The target was the intervening sequence protein from Candidatus Roizmanbacteria.

Target sequence: MIRSFRDLEIYNVSFNLMIIIHKEVIKFPLIEKNDLISQMRRASKSIPVNIAEGWAKRVHEKEFKKHLGSALGSANEMEVHLETAKALNYLNKSMSDNLIIKYQRLGGKISNLIKRWKT

Starting nanobody, numbered sequentially along its chain: QVQLQESGGGLVQAGGSLRLSCAASGRTESIFLMGWFRQAPGTEREFVAAIRVSNGRTYYADSVKGRFTISIDKAKNTVYLQMNSLKPEDTAVYYCAAFVRGRSVGSFRYWGQGTQVTVSS

Computed backbone of the complex, before any changes:
């Protein structure tokens, strides 16, 4: 039974990924503080926030889907940032590839929820 | 609402070059990131290159770094992908993507229709 956004798999996965990203980006060079570090913290945080905000509005189908769409776009944005971090050697290839796959799977789950949601 | 139109794909011999273009139209003022992805048959769509609109910073996948160059003409709302030293493994449908700001600092991603690039050995 889903009584809260906290019961949603996409919320829990996105929240856990956000925590991992915040721990990893503090290891990046300081020249990235206002660029890649800031972008990755913002994008990873926006996913669970949009899921939670959208859930509160779920009886309004268009509003829920707009928030889920923003979460999906941010998951897709994270793939770009992680490929960049890998290419710049800020993350080892194993960790970056693993995180990329997890964000791709998260995006797929959000996309499926968008397609299935009807009120 | 953003529409993207790719062009420039085709058939080319290994070692050759192609230049892809992607023209954006609609509400283009909200685009903050543009890029290219590609998909070969039976695979997931993968990142190739991106450019940040505000400052021109470029981002590349490892597999294309040093061979591909992304650029933007802001006046034309057009991004380009110069592809040099092409290899058979670069064969794919290339998709343009644009990212616009969404709800709660999120984003929306828009796709073009794709353009086929085929590299023969």
């Amino acid at each position: 039974m889903i009584r809260s956004f906290r019961d949603l798999e996409i919320y829990n996965v996105s929240f856990n990924l956000m925590i991992i990203i915040h721990k990893e980006v503090i290891k990046f060079p300081l020249i990235e503080k206002n660029d890649l570090i800031s972008q990755m913290r913002r994008a990873s945080k926006s996913i669970p926030v949009n899921i939670a905000e959208g859930w509160a509005k779920r009886v309004h189908e268009k509003e829920f889907k707009k928030h889920l769409g923003s979460a999906l776009g941010s998951a897709n944005e994270m793939e770009v940032h992680l490929e960049t971090a890998k290419a710049l050697n800020y993350l080892n290839k194993s960790m970056s590839d693993n995180l990329i796959i997890k964000y791709q799977r998260l995006g797929g789950k959000i996309s499926n929820l968008i397609k299935r949601w009807k009120t | 609402q953003v529409q993207l139109q790719e062009s420039g794909g085709g058939l080319v011999q290994a070692g050759g070059s192609l230049r892809l273009s992607c023209a954006a139209s609609g509400r283009t003022e909200s685009i903050f990131l543009m890029g290219w992805f590609r998909q070969a048959p039976g695979t997931e769509r993968e990142f190739v290159a991106a450019i940040r609109v505000s400052n021109g910073r470029t981002y590349y996948a490892d597999s294309v770094k040093g061979r591909f160059t992304i650029s933007i003409d802001k006046a034309k709302n057009t991004v380009y992908l110069q592809m040099n030293s092409l290899k058979p493994e670069d064969t794919a449908v290339y998709y343009c993507a644009a990212f616009v700001r969404g709800r709660s600092v999120g984003s929306f991603r828009y796709w073009g229709q794709g353009t086929q690039v085929t590299v023969s050995s």

All structures and effects on binding described here are a computational model's presumably reasonable guesses, and none was measured.

Seemingly, the Ser107Arg design had a far lower predicted affinity than the starting nanobody, which served as the first baseline. Ser107, in the binder's CDR3 loop, had hydrogen-bonded to the target's Glu77 and to the helix backbone at Ser70, Gly73 and Ser74. With arginine, the binder could not be placed reliably, suggesting that a long side chain did not suit so close an approach.

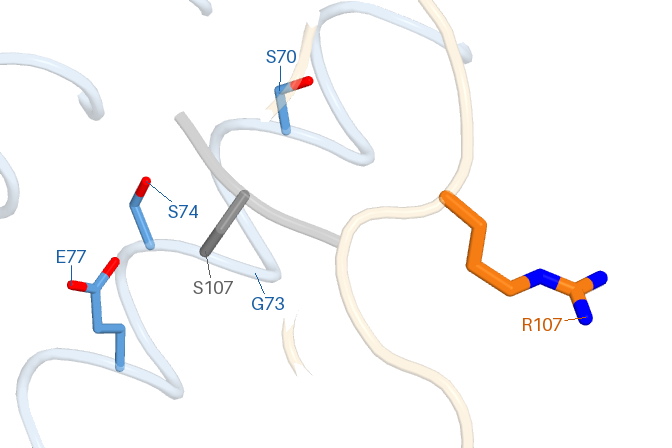
Ser107Arg overlaid on the baseline pose, with the old side chain in gray, the new one in orange, and target Ser70, Gly73, Ser74 and Glu77 in blue. The close-ups each come from a single predicted structure, whose polar contacts are dashed; the discussion ignores those that don't recur across predictions.

Binding was next computed for Gly106Arg, and the result was a large loss relative to the baseline. This CDR3 glycine had only grazed the target's Ser46, Asn50, Ser70 and Ser74, yet no convincing complex emerged once it was replaced. Glycine can matter simply by taking up little room or by letting a loop turn sharply, and either may have applied here.

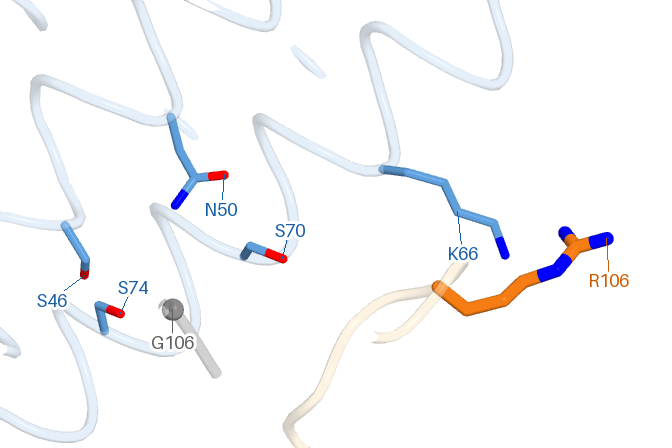
Gly106Arg overlaid on the baseline pose, with target Ser46, Asn50, Lys66, Ser70 and Ser74.

Ser104Leu, within the binder's CDR3, strongly disfavored modelled binding. The serine had made a hydrogen bond to the target's Glu53, which leucine's hydrocarbon side chain could not supply, and the design had no dependable bound arrangement. Leaving the carboxylate without its partner was a plausible cause.

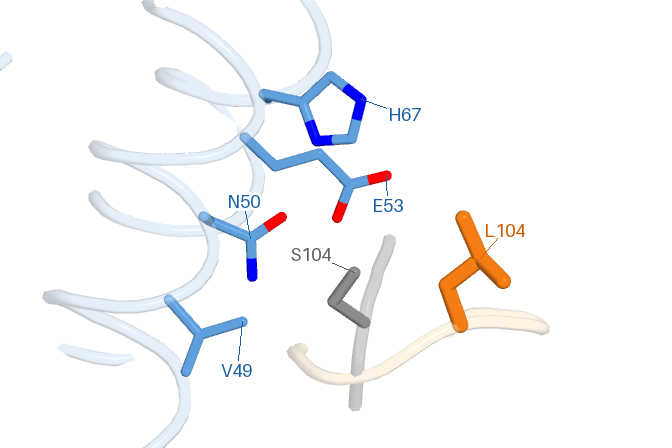
Ser104Leu with target Val49, Asn50, Glu53 and His67.

The sequence containing Arg103Ser was predicted to bind much more loosely than the baseline. Arg103, also in CDR3, had formed a salt bridge with the target's Glu63 and rested against Lys66 and His67, while its backbone hydrogen-bonded to Asn50 and Ser70. With serine, the binder's position became uncertain. Arginine's reach and charge apparently outweighed any repulsion from the target's nearby Lys57 and Lys66.

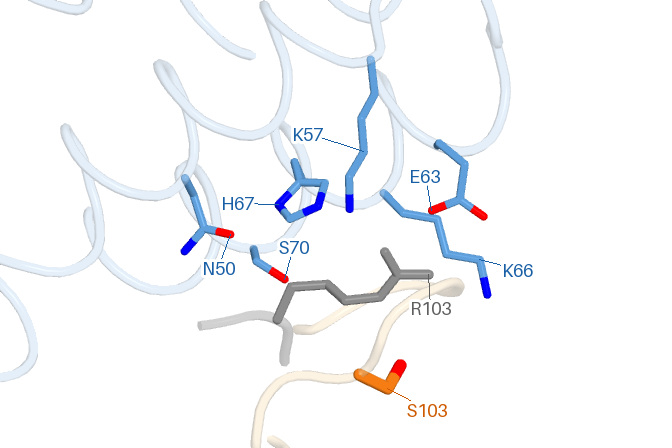
Arg103Ser overlaid on the baseline pose, with target Asn50, Lys57, Glu63, Lys66, His67 and Ser70.

For the modelled complex, Gly106Thr was a sharply affinity-reducing change. Where the binder's glycine had skimmed the target around Ser46 and Ser74, threonine yielded no trustworthy fit. Since threonine is uncharged and much smaller than arginine, the common problem at this position was probably crowding or loop shape.

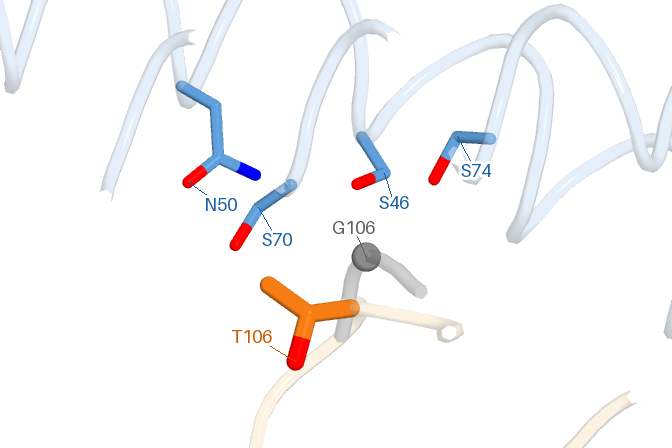
Gly106Thr with target Ser46, Asn50, Ser70 and Ser74.

Our calculations indicated that Ser104Gly strongly disfavored complex formation. The hydrogen bond to the target's Glu53 disappeared, and glycine made no lasting contact in its place. The binder's Phe47 and Arg57 also stopped packing against target Val80 and Asp35, respectively, and its Arg103 lost the backbone bond to target Asn50. With both a larger and a smaller residue faring badly, the missing polar group seemed the likeliest explanation.

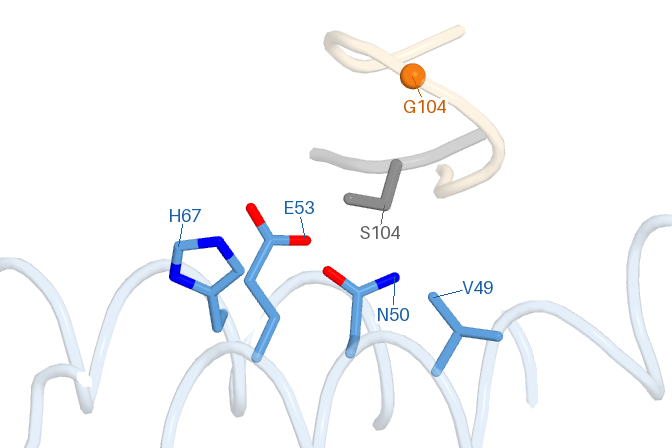
Ser104Gly with target Val49, Asn50, Glu53 and His67.

The predicted affinity of the Arg52Tyr design appeared higher than that of the baseline. In CDR2, the arginine had merely brushed the target's Asp35 and Gln39. Tyrosine lay against target Gln39 and His81 and hydrogen-bonded to His81 and Thr84, so a rigid ring tipped with a hydroxyl seemed well matched to this partly polar surface. Nearby, binder Leu33 and Tyr59 gained packing against target Val80 and Leu88, while binder Phe47 and Arg57 lost theirs against Val80 and Asp35. Arg52Tyr was carried into the new baseline.

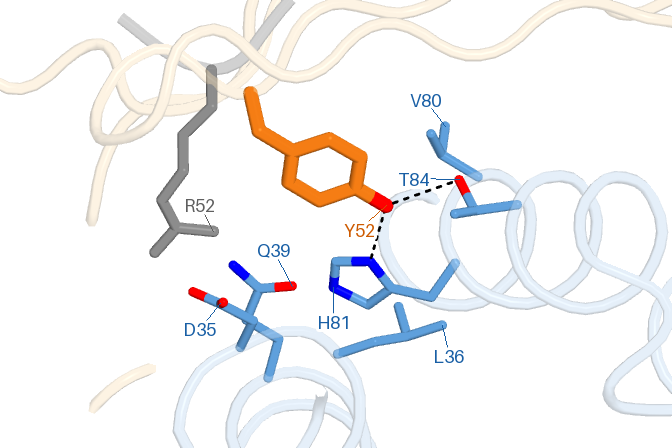
Arg52Tyr with target Asp35, Leu36, Gln39, Val80, His81 and Thr84.

Ser107Arg was examined again on this background, and the result was a large loss in predicted binding. This time the arginine could be seen lying against the target's Ala43 and Glu77 and forming a salt bridge with the latter. However, the serine's bonds to target Gly73 and Ser74 were gone, and binder Arg103 lost its links to target Asn50 and Glu63. The new salt bridge apparently could not repay the disturbance to the loop.

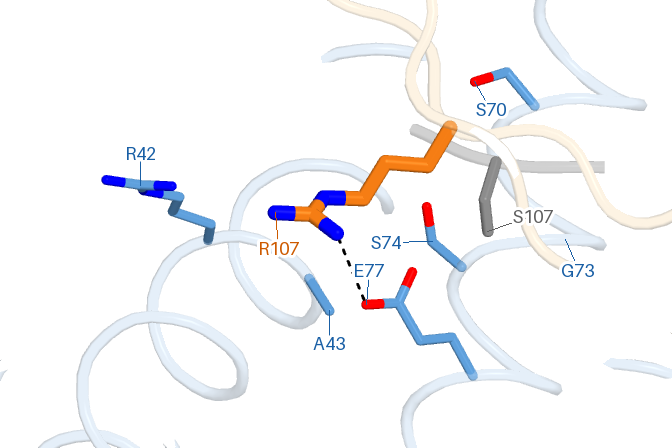
Ser107Arg with target Arg42, Ala43, Ser70, Gly73, Ser74 and Glu77.

Leu33Gln, within the binder's CDR1, heavily disfavored binding in the prediction. Leucine had made a hydrophobic contact with the target's Val80, whereas the glutamine design could not be positioned with any certainty. A polar amide was probably costly to bury against the valine.

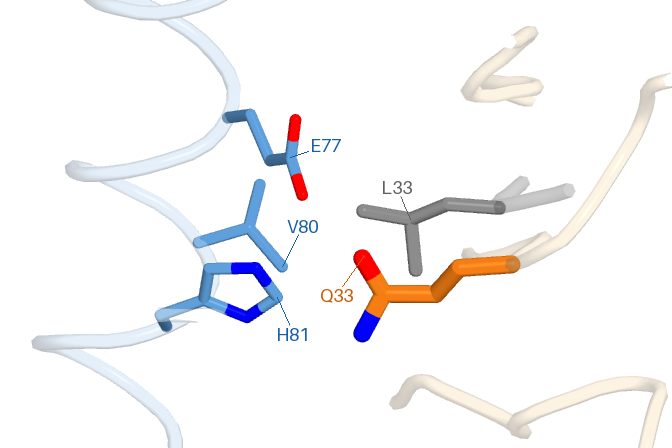
Leu33Gln with target Glu77, Val80 and His81.

The sequence containing Tyr59Val was computed to bind more tightly than the baseline. This CDR2 position went from touching the target's Thr84 and Leu88 to touching Glu83 and Thr84. In CDR3, Arg101 gained a salt bridge to target Glu77 and Ser107 a backbone hydrogen bond to target Ser70, while Arg103 lost contact with target Asn50 and Lys66 and moved away from the like charge of Lys57. The compact valine may have let the binder settle differently, though no single contact clearly explained the gain. Tyr59Val joined Arg52Tyr in the baseline.

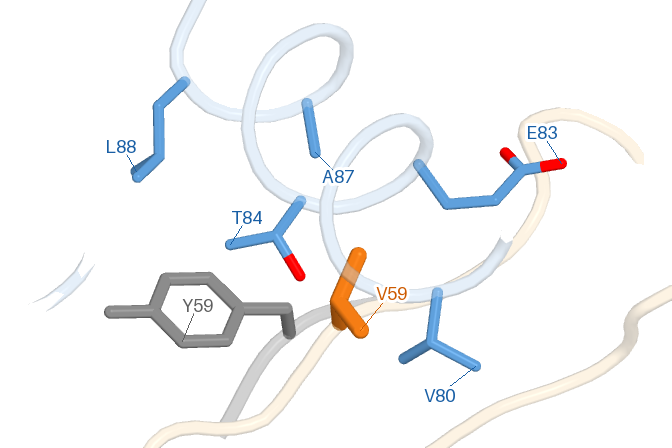
Tyr59Val with target Val80, Glu83, Thr84, Ala87 and Leu88.

In the complex with the target, Phe32Tyr was predicted to be affinity-reducing. The CDR1 ring still leaned on the target's Glu77 and now hydrogen-bonded to it as well. Binder Phe37 also gained packing against target Asn76 and Val80, and binder Asp62 a salt bridge to target Lys86. However, binder Phe99 came away from Val80, and binder Ser107 lost bonds to target Ser70 and Gly73. Accommodating the hydroxyl may have cost more in CDR3 than the added contacts returned.

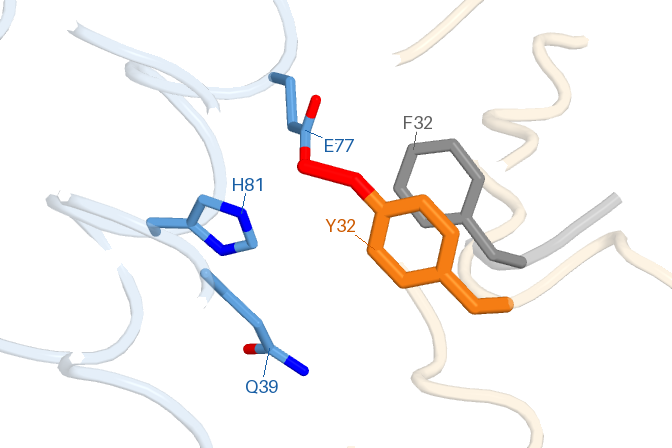
Phe32Tyr with target Gln39, Glu77 and His81.

Our calculations indicated that Phe99Ile was roughly neutral toward complex formation. The CDR3 phenylalanine had covered the target's Asn76, Glu77 and Val80, whereas isoleucine reached only Glu77, and binder Ser107 lost bonds to the backbone of target Gly73 and Ser74. The contacts did not explain why these losses were tolerated. The baseline kept Phe99.

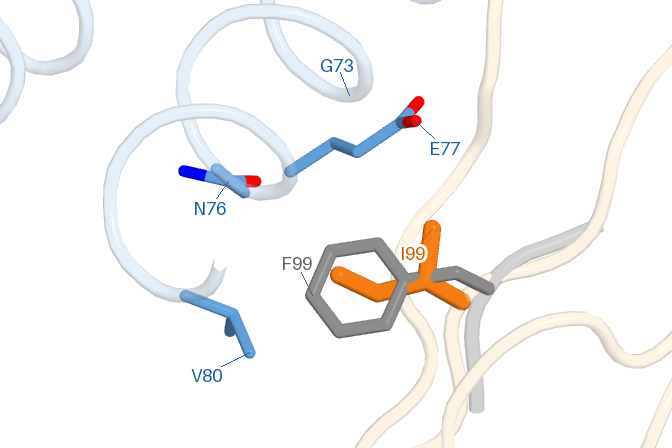
Phe99Ile with target Gly73, Asn76, Glu77 and Val80.

Compared with the baseline, the Arg57Ile design seemingly had a far lower computed affinity. The CDR2 arginine had formed salt bridges with the target's Glu32 and Asp35, while isoleucine found no stable partner. Binder Asn55 also lost its hydrogen bond to Asp35, and binder Ser107 lost bonds to target Ser70 and Gly73. A new salt bridge from binder Asp62 to target Lys86 did not compensate. The acidic patch appeared to need a positive charge opposite it.

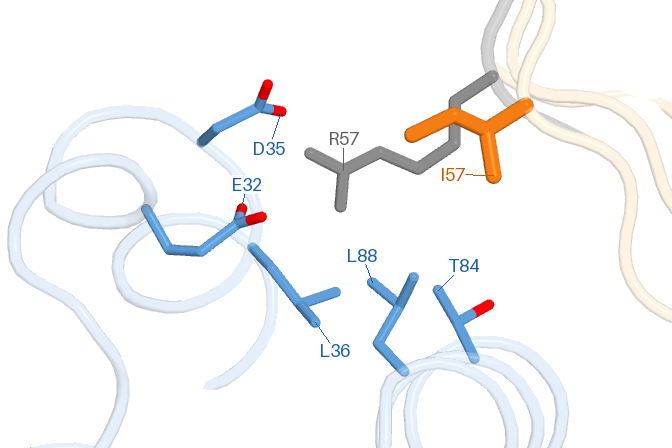
Arg57Ile with target Glu32, Asp35, Leu36, Thr84 and Leu88.

When binding was modelled for Phe108Tyr, the result was a gain over the baseline. The CDR3 ring stayed against the target's Gly69 and Ser70, and the tyrosine added a hydrogen bond to the backbone of Lys66. Binder Arg103 recovered its contacts with target Asn50 and Lys66, although it again approached Lys57. Unlike the hydroxyl added at binder position 32, this one seemed to secure CDR3. Phe108Tyr was carried forward with Arg52Tyr/Tyr59Val.

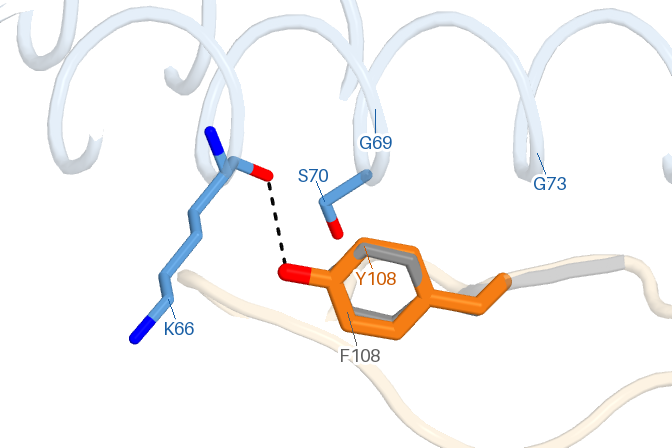
Phe108Tyr with target Lys66, Gly69, Ser70 and Gly73.

Ser104Asn, within CDR3, had an essentially neutral influence on predicted binding. Asparagine kept the hydrogen bond to the target's Glu53, bonded to Asn50 and nestled against Val49 and Asn50. Binder Arg103 gained a bond to target His67, but binder Arg101, Val105 and Ser107 gave up contacts with target Glu77, Ser46 and Ser70, respectively. Set beside leucine and glycine, this supported the idea that the position needed a hydrogen-bond donor for Glu53. The baseline retained serine.

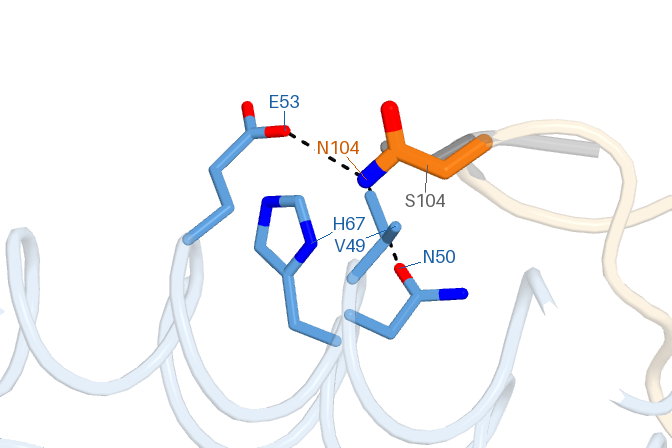
Ser104Asn with target Val49, Asn50, Glu53 and His67.

The sequence containing Tyr108Lys was expected to bind more loosely than the baseline. Lysine made no persistent contact, forfeiting the tyrosine's packing against target Gly69 and Ser70 and its bond to Lys66. Binder Phe99 also parted from target Val80, and binder Arg103 from target Asn50. A flexible, charged chain was presumably a poor substitute for a flat ring over these small helix residues.

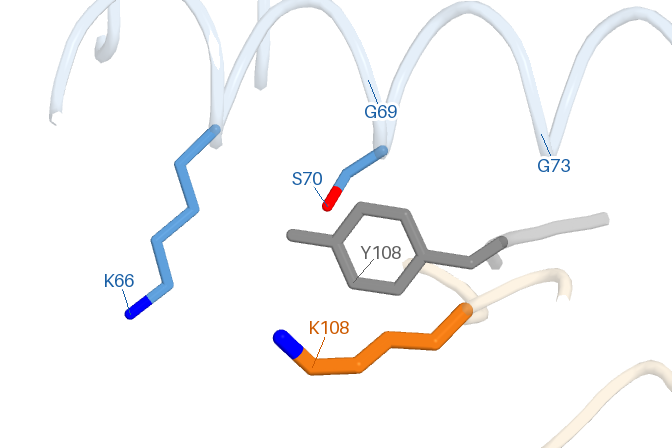
Tyr108Lys with target Lys66, Gly69, Ser70 and Gly73.

The best design overall was Arg52Tyr/Tyr59Val/Phe108Tyr, which had a confidently modelled interface and was predicted to bind far better than the starting nanobody.

Final sequence: QVQLQESGGGLVQAGGSLRLSCAASGRTESIFLMGWFRQAPGTEREFVAAIYVSNGRTVYADSVKGRFTISIDKAKNTVYLQMNSLKPEDTAVYYCAAFVRGRSVGSYRYWGQGTQVTVSS

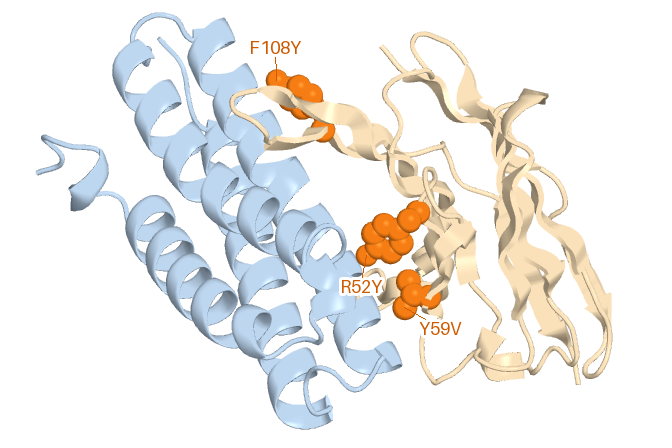
The whole final complex, with the target in pale blue, the binder in pale orange and the side chains of Arg52Tyr/Tyr59Val/Phe108Tyr as orange spheres.

Against this target, the predictions favored a binder whose CDR3 lay close along the helices. That meant arginine at 103 to reach target Glu63, a small hydrogen-bond donor such as serine or asparagine at 104 for Glu53, glycine at 106, and serine at 107 to bond with the target between Ser70 and Glu77. Position 108 did best with tyrosine, whose ring covered target Gly69 and Ser70 and whose hydroxyl reached the backbone of Lys66. Position 99 accepted either phenylalanine or isoleucine.

In the other loops, the predictions favored tyrosine at 52 against target Gln39, His81 and Thr84, a positive charge at 57 facing Glu32 and Asp35, and a compact valine at 59 beside Glu83 and Thr84. Nonpolar side chains suited binder positions 32 and 33, opposite target Glu77 and Val80. The changes they advised against in the binder were adding bulk at 106 or 107, removing the donor at 104 or the arginines at 57 and 103, making 32 or 33 more polar, and giving up the ring at 108.